# Substitutions in a minibinder against a phage gp6-like head-tail connector protein

The surface covered by the binder was a largely helical face of a phage gp6-like head-tail connector protein from Bacillales. Methionine, phenylalanine and tyrosine side chains formed an exposed nonpolar strip, bordered by charged residues, and the 86-residue minibinder laid its first two helices against it. Every structure and effect described here was predicted, and none rests on a binding measurement.

Target sequence: MNSDIITDELLEEFKDRMKISHSAEDESLKKLLFESYEELQDMCGEFSLETSVTGKGLVMERSRYVYNDATEFFEANFKTALMRLGFKNYLATRGISDGGEEV

Starting binder sequence: MDEIERIFLQLMRILGKAIKELKNLYERHKESGEYFEGIEDYEEILYYFGLMMKDELFRSKLSEEDREEMERLYNRMKELLEEARQ

The two are predicted to dock like this:
């Protein structure tokens, strides 16, 4: 079920952030990261985990909140970052301000 | 362009919650003199919101009612931020 979009490198980066040193949860963590990516793209528009530093960071922060059973607080704590990502993705689609993303 | 309408609805939902929080933060600042933490982030968001509101394609996807609500939210956020800076 998990997409190849969640690379082993991303998983290890997330585990380092969470201070997880074992592999017992690797499959569930990849699923969690993928679900976060899908939710954020539904909320803020499509983005690449390879090129969007902000999007990647939000994927890991949402995943941390869900892992710690704090999901209901994620949007409130990151509302400005979520709006920034959504507005910037929209503006990039329109070619209005920032051309940092590829077509 | 269903994506544009979807993005609009999600951003407006989040923005509405952000305005409620902004009002609460402003009231705590006035009551106790606590620093208005995060005001710069809200000011940056207001700037991006303003750019999106002026985009004719975005506006063309909205009903007149939705455009009016969007402008009302923008103005309310602007007022709160101006008051907080005084």
């Amino acid at each position: 079920m998990n997409s190849d979009i969640i690379t082993d490198e991303l998983l290890e980066e997330f585990k380092d952030r969470m201070k997880i040193s074992h592999s017992a949860e690797d499959e569930s963590l990849k699923k969690l990261l993928f679900e976060s990516y899908e939710e954020l793209q539904d909320m803020c528009g499509e983005f690449s985990l390879e090129t969007s530093v902000t999007g990647k960071g939000l994927v890991m922060e949402r995943s941390r909140y869900v892992y710690n059973d704090a999901t209901e607080f994620f949007e409130a704590n990151f509302k400005t970052a979520l709006m920034r990502l959504g507005f910037k993705n929209y503006l990039a689609t329109r070619g209005i301000s920032d051309g940092g993303e590829e077509v | 362009m269903d994506e544009i309408e979807r993005i609009f609805l999600q951003l407006m939902r989040i923005l509405g919650k952000a305005i409620k929080e902004l009002k609460n933060l402003y009231e705590r600042h006035k009551e106790s003199g606590e620093y208005f933490e995060g005001i710069e982030d809200y000011e940056e968001i207001l700037y991006y919101f303003g750019l999106m509101m002026k985009d004719e394609l975005f506006r063309s996807k909205l009903s007149e009612e939705d455009r009016e609500e969007m402008e009302r939210l923008y103005n309310r956020m602007k007022e709160l931020l101006e008051e907080a800076r005084q």

In the starting design, Leu11, Ile14, Leu15 and Ala18 of the binder's first helix covered the target from Lys79 to Phe87. From the second helix, Ile45, Tyr48, Phe49 and Met52 surrounded target Phe87, while binder Asp55, in the following loop, engaged target Tyr90 and Arg94. A script chose the substitutions, all of them in the binder. Each candidate was built on and compared with the template, meaning the best design up to that point.

## Glutamate 3 to lysine

Changing glutamate 3 to lysine made the design more likely to bind, by the model, and this candidate became the template. Near the start of the first helix, the glutamate had only grazed target Gly45 and Glu46, whereas the lysine formed a salt bridge with Glu46. Opposite charges suit each other, but the bridge need not explain the gain, since binder Ile14 also picked up target Leu82.

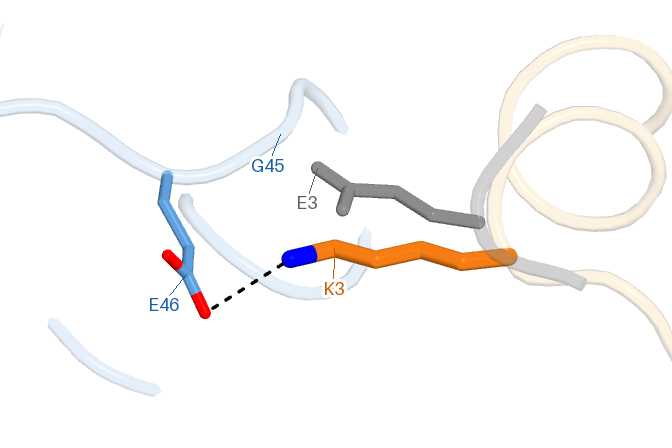
Glutamate 3 to lysine beside target Gly45 and Glu46, with the old side chain gray, the new one orange and target residues blue. Each close-up shows one of several predicted models, with close polar atoms joined by dashes; the text goes by what most predictions agree on, which may be fewer bonds.

## Glutamate 44 to valine

The substitution of glutamate 44 to valine was predicted to be severely damaging. From the second helix, the glutamate had rested against target Arg84 and formed a salt bridge with it. With valine, no reliable complex emerged, probably because a short nonpolar side chain offers neither the reach nor the charge.

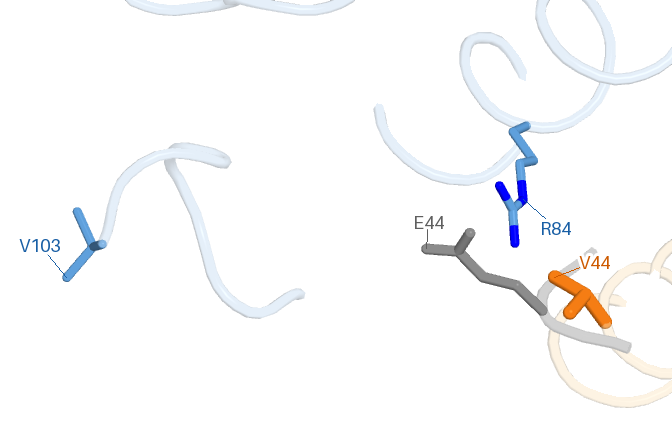
Glutamate 44 to valine, with target Arg84 and Val103.

## Serine 32 to alanine

Serine 32 to alanine was predicted to be tolerated, leaving the template in place. Neither side chain at this first-helix position made a lasting contact with the target, so the lost hydroxyl apparently mattered little.

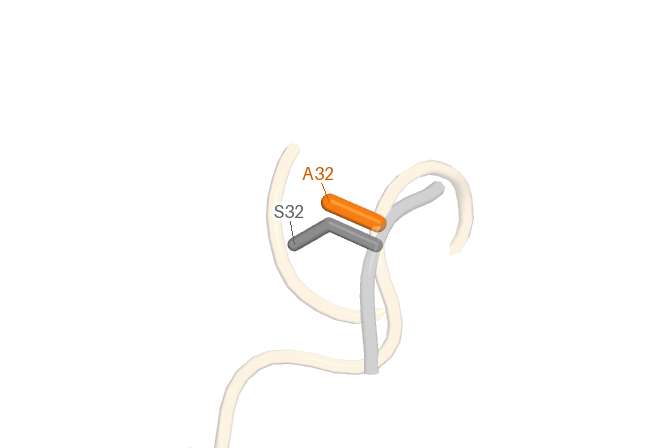
Serine 32 to alanine, with no target residue close enough to show.

## Arginine 13 to glycine and glutamate 44 to aspartate

Combining arginine 13 to glycine with glutamate 44 to aspartate left the candidate far less likely to bind, by the model. The original residues had formed salt bridges with target Glu75 and Arg84, respectively, and the candidate could not be placed with confidence. Glycine removes a charge and tends to destabilize helices, while aspartate keeps its charge but shortens the reach. Either could have been responsible.

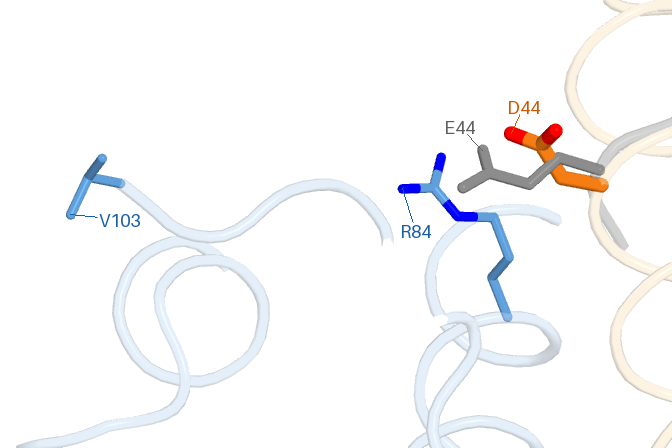
Glutamate 44 to aspartate, with target Arg84 and Val103.

## Isoleucine 7 to leucine

Isoleucine 7 to leucine was predicted to be advantageous and was carried forward. The isoleucine in the first helix had lain against target Gly45, whereas leucine reached target Cys44 and Tyr90. Branching farther from the backbone may have fitted this nonpolar site better. Elsewhere, binder Tyr47 and Tyr48 gained hydrogen bonds to target Asp98, and binder Ile14 lost target Leu82.

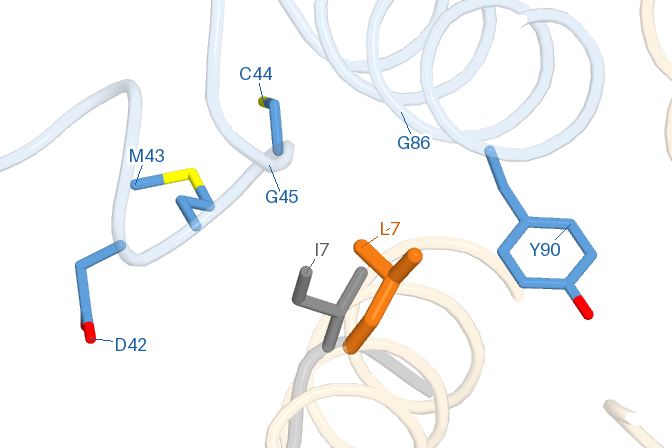
Isoleucine 7 to leucine among target Asp42, Met43, Cys44, Gly45, Gly86 and Tyr90.

## Tyrosine 42 to leucine and methionine 52 to tyrosine

Together, tyrosine 42 to leucine and methionine 52 to tyrosine were predicted to be highly damaging. On the second helix, Tyr42 had covered target Thr80, and Met52 had nestled against target Phe87 and Tyr90. No dependable binding arrangement remained. A rigid ring may have crowded the space that flexible methionine filled, although the loss of Tyr42 could equally have mattered.

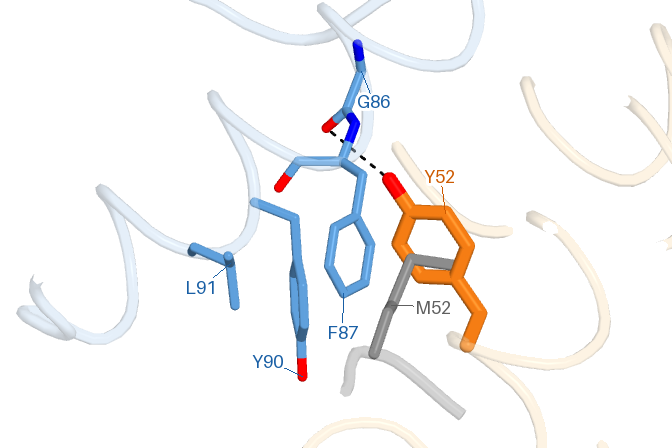
Methionine 52 to tyrosine, with target Gly86, Phe87, Tyr90 and Leu91.

## Glutamate 21 to asparagine

With glutamate 21 changed to asparagine, the design was less likely to bind, by the model. The neutral amide still touched target Lys79 from the first helix but lacked the glutamate's salt bridge, suggesting that negative charge mattered here. Binder Ile45 also lost contact with target Arg84, as did binder Tyr47 with target Asp98.

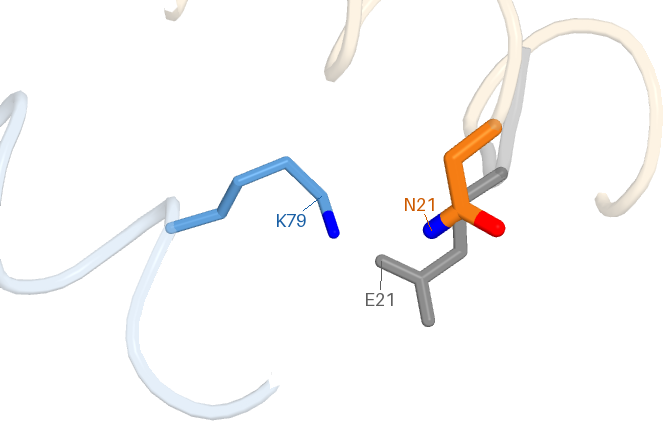
Glutamate 21 to asparagine beside target Lys79.

## Arginine 13 to lysine and methionine 52 to isoleucine

The pairing of arginine 13 to lysine and methionine 52 to isoleucine was predicted to be very damaging. Although still positive, the shorter lysine did not maintain the salt bridge to target Glu75. Isoleucine kept target Phe87 and Tyr90 and added Leu91, but binder Ile14 and Ala18 lost target Lys79, and binder Leu15 lost target Met83. The first helix seemed to sit less snugly, though neither substitution could be singled out.

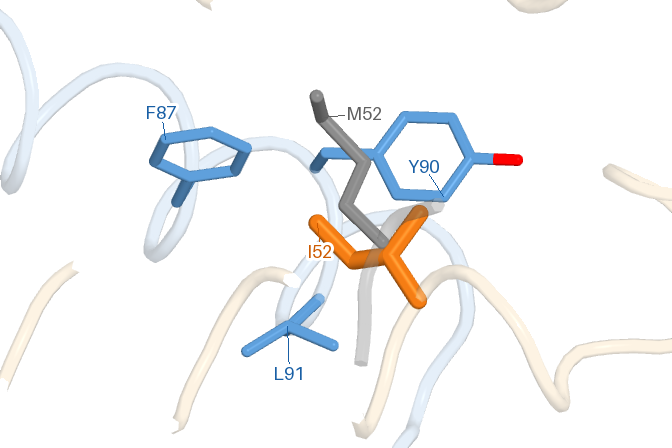
Methionine 52 to isoleucine, with target Phe87, Tyr90 and Leu91.

## Leucine 11 to tyrosine and phenylalanine 49 to leucine

A candidate carrying leucine 11 to tyrosine and phenylalanine 49 to leucine was much less likely to bind, by the model. Both original residues had pressed against target Phe87, with Leu11 also covering target Gly86, and the new pair yielded no trustworthy complex. Tyrosine may have been too bulky so near the target backbone, or leucine too small to replace the ring.

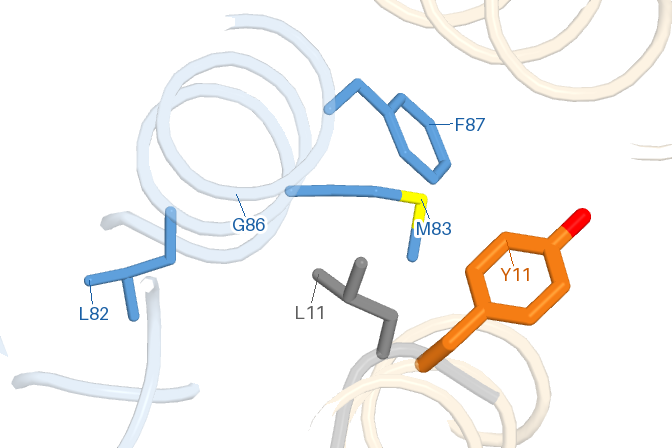
Leucine 11 to tyrosine, with target Leu82, Met83, Gly86 and Phe87.

## Glutamine 10 to glycine

Glutamine 10 to glycine was predicted to be tolerated but was not retained. The first-helix glutamine had leaned on target Met43, which glycine scarcely reached, implying that this contact contributed little. Binder Ile14 regained target Leu82, while binder Tyr47 lost its hydrogen bond to the backbone of target Asp98.

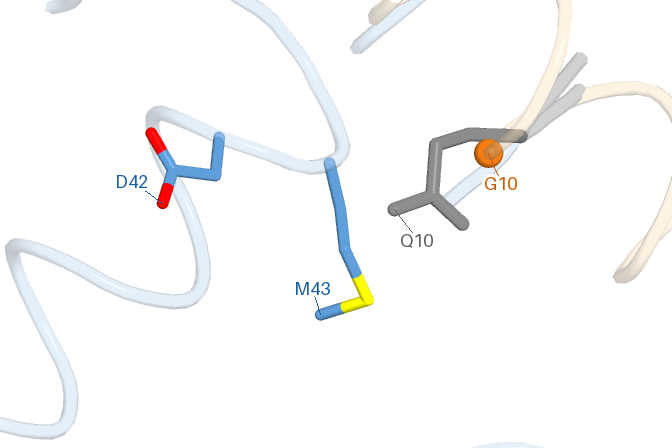
Glutamine 10 to glycine, with target Asp42 and Met43.

## Glutamate 44 to threonine

Changing glutamate 44 to threonine was predicted to be severely damaging. As with valine, no credible complex replaced the one in which glutamate paired with target Arg84. A hydroxyl on a short, branched side chain seemed no substitute for a long acidic one.

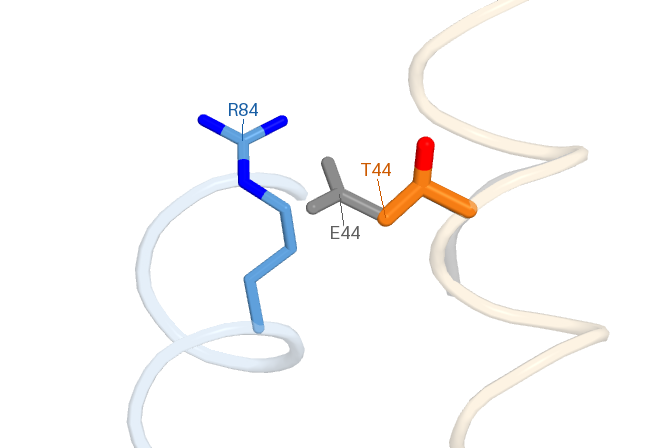
Glutamate 44 to threonine beside target Arg84.

## Lysine 3 to glutamate

Reverting lysine 3 to glutamate left the design about as likely to bind, by the model, and the template kept its lysine. The salt bridge to target Glu46 gave way to neighboring like charges, while binder Arg6 settled against target Asp42. The contacts did not explain why the earlier gain was not undone, but the bridge appeared dispensable in this template.

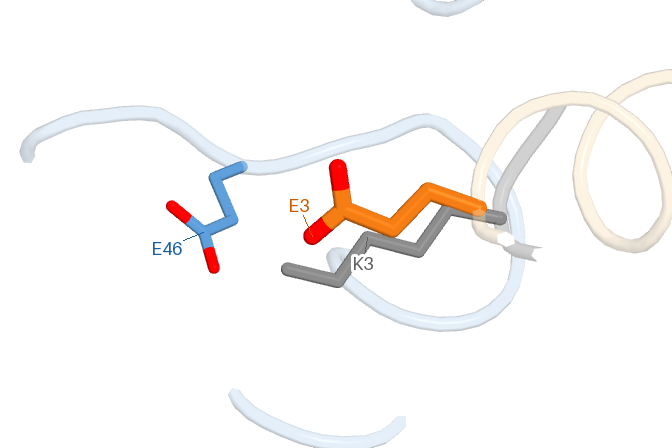
Lysine 3 to glutamate beside target Glu46.

## Leucine 57 to tyrosine and phenylalanine 58 to leucine

Leucine 57 to tyrosine together with phenylalanine 58 to leucine was predicted to be advantageous, giving a new template. In the third helix, position 57 stayed against target Arg94 and position 58 against target Tyr90, though without its backbone hydrogen bond. Binder Ile4 gained target Thr93 and Arg94, and binder Leu7 gained target Gly45; binder Ile45 lost target Arg84, and binder Tyr48 lost target Asp98. An aromatic ring can lie favorably along arginine, and the smaller leucine may have allowed closer packing, but their contributions were not separated.

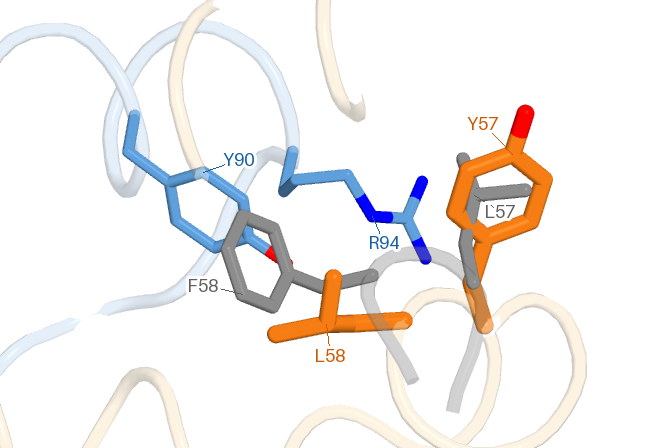
Leucine 57 to tyrosine and phenylalanine 58 to leucine, with target Tyr90 and Arg94.

## Leucine 15 to methionine and glutamate 21 to aspartate

Leucine 15 to methionine with glutamate 21 to aspartate was predicted to be tolerated, without displacing the template. Methionine kept the contact with target Met83 and extended to Phe87. Aspartate, unlike asparagine, preserved the salt bridge to target Lys79, so both positions retained their chemical character.

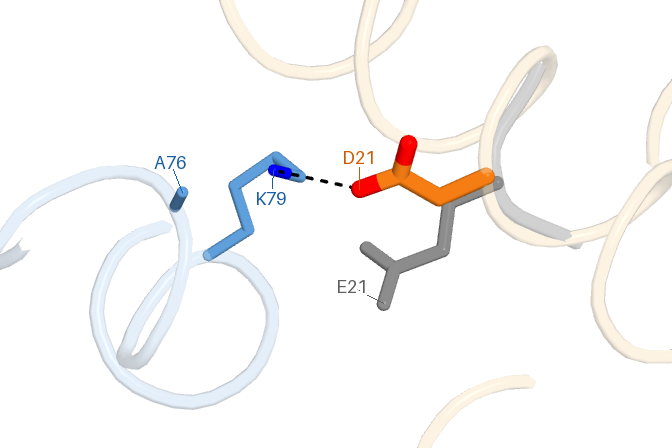
Glutamate 21 to aspartate, with target Ala76 and Lys79.

## Leucine 15 to methionine and arginine 76 to glutamate

When leucine 15 to methionine was paired with arginine 76 to glutamate, the candidate was far less likely to bind, by the model. Methionine now only brushed target Met83, binder Leu11 moved from target Phe87 to Met83, and binder Ile14 and Ala18 lost target Lys79. Position 76, in the fourth helix, had no stable target contact in either form. Since methionine had been accepted before, the charge reversal was the likelier cause, perhaps acting through the binder's own fold, but it was not tested alone.

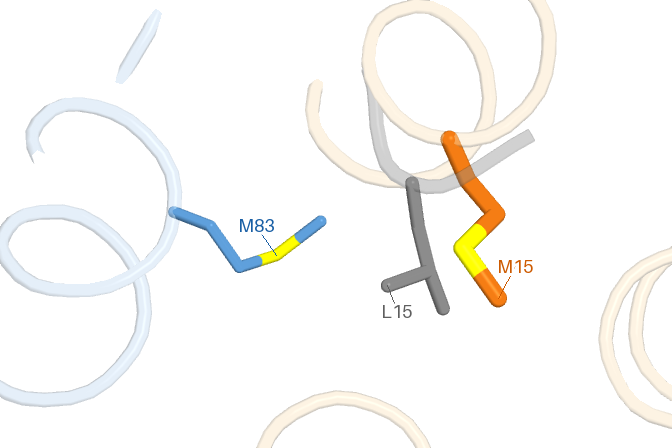
Leucine 15 to methionine beside target Met83.

## Glutamate 21 to aspartate and leucine 22 to phenylalanine

Glutamate 21 to aspartate plus leucine 22 to phenylalanine was predicted to be tolerated, and the template stood. The salt bridge to target Lys79 persisted, and neighboring position 22 engaged the target with neither side chain. Contacts around target Lys79, Met83 and Phe87 were reshuffled much as in the preceding candidate, so such shifts alone were a poor guide to outcome.

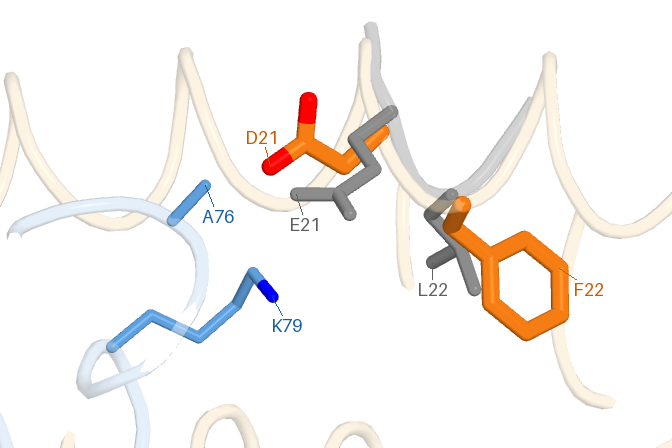
Glutamate 21 to aspartate and leucine 22 to phenylalanine, with target Ala76 and Lys79 and the old binder superimposed on the new pose.

## Methionine 77 to leucine

The design with methionine 77 changed to leucine was no more or less likely to bind, by the model, and was set aside. This conservative exchange in the fourth helix lay away from the interface, although binder Leu11 gained contact with target Met83.

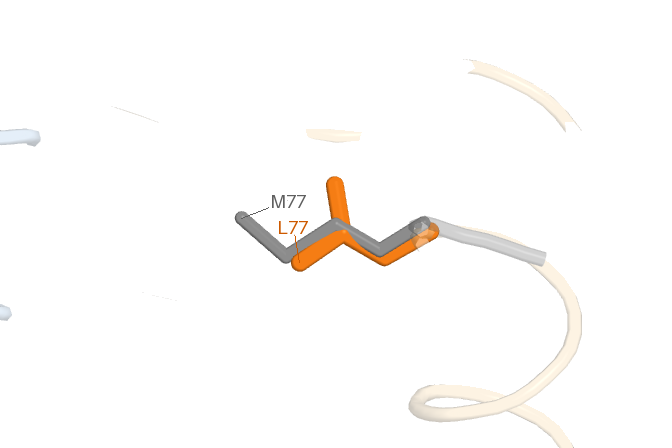
Methionine 77 to leucine, with no target residue near enough to show.

## Glutamate 21 to aspartate

On its own, glutamate 21 to aspartate was predicted to be tolerated, and the template was unchanged. The shorter side chain no longer rested against target Lys79 but kept the salt bridge. Set beside the asparagine result, this suggested that charge counted for more than length.

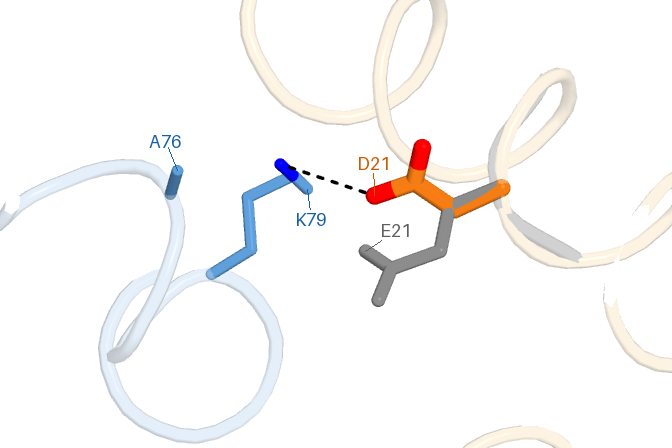
Glutamate 21 to aspartate near target Ala76 and Lys79.

## The resulting design and the target's preferences

The best design carried glutamate 3 to lysine, isoleucine 7 to leucine, leucine 57 to tyrosine and phenylalanine 58 to leucine. By the model, it was far more likely to bind than the starting design, and its interface was predicted with confidence.

Final binder sequence: MDKIERLFLQLMRILGKAIKELKNLYERHKESGEYFEGIEDYEEILYYFGLMMKDEYLRSKLSEEDREEMERLYNRMKELLEEARQ

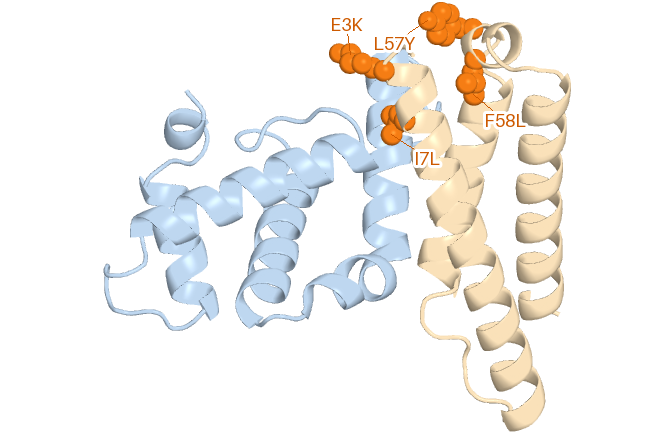
The whole final complex, with the target pale blue, the binder pale orange and side chains that differ from the start as orange spheres.

The predictions favored close nonpolar packing over target Met83, Phe87 and Tyr90, supplied chiefly by binder Leu11, Ile14, Leu15, Ile45, Tyr48, Phe49 and Met52. Near target Tyr90 and Arg94, they preferred leucine at binder position 7 and the combination of Tyr57 and Leu58, alongside the unvaried Asp55. Around this core, they favored glutamate at binder position 44 for target Arg84 and either acidic residue at position 21 for target Lys79. Keeping binder Arg13 opposite target Glu75 also seemed prudent, although it was changed only in pairs. Binder positions 3, 10, 32 and 77 appeared more forgiving.

Above all, the predictions argued against short, uncharged residues at binder position 44, and against removing the charge at 21. On the weaker evidence of paired substitutions, they also discouraged reshaping the side chains at 11, 42, 49 and 52, or reversing the charge at 76, even though that residue had no steady hold on the target.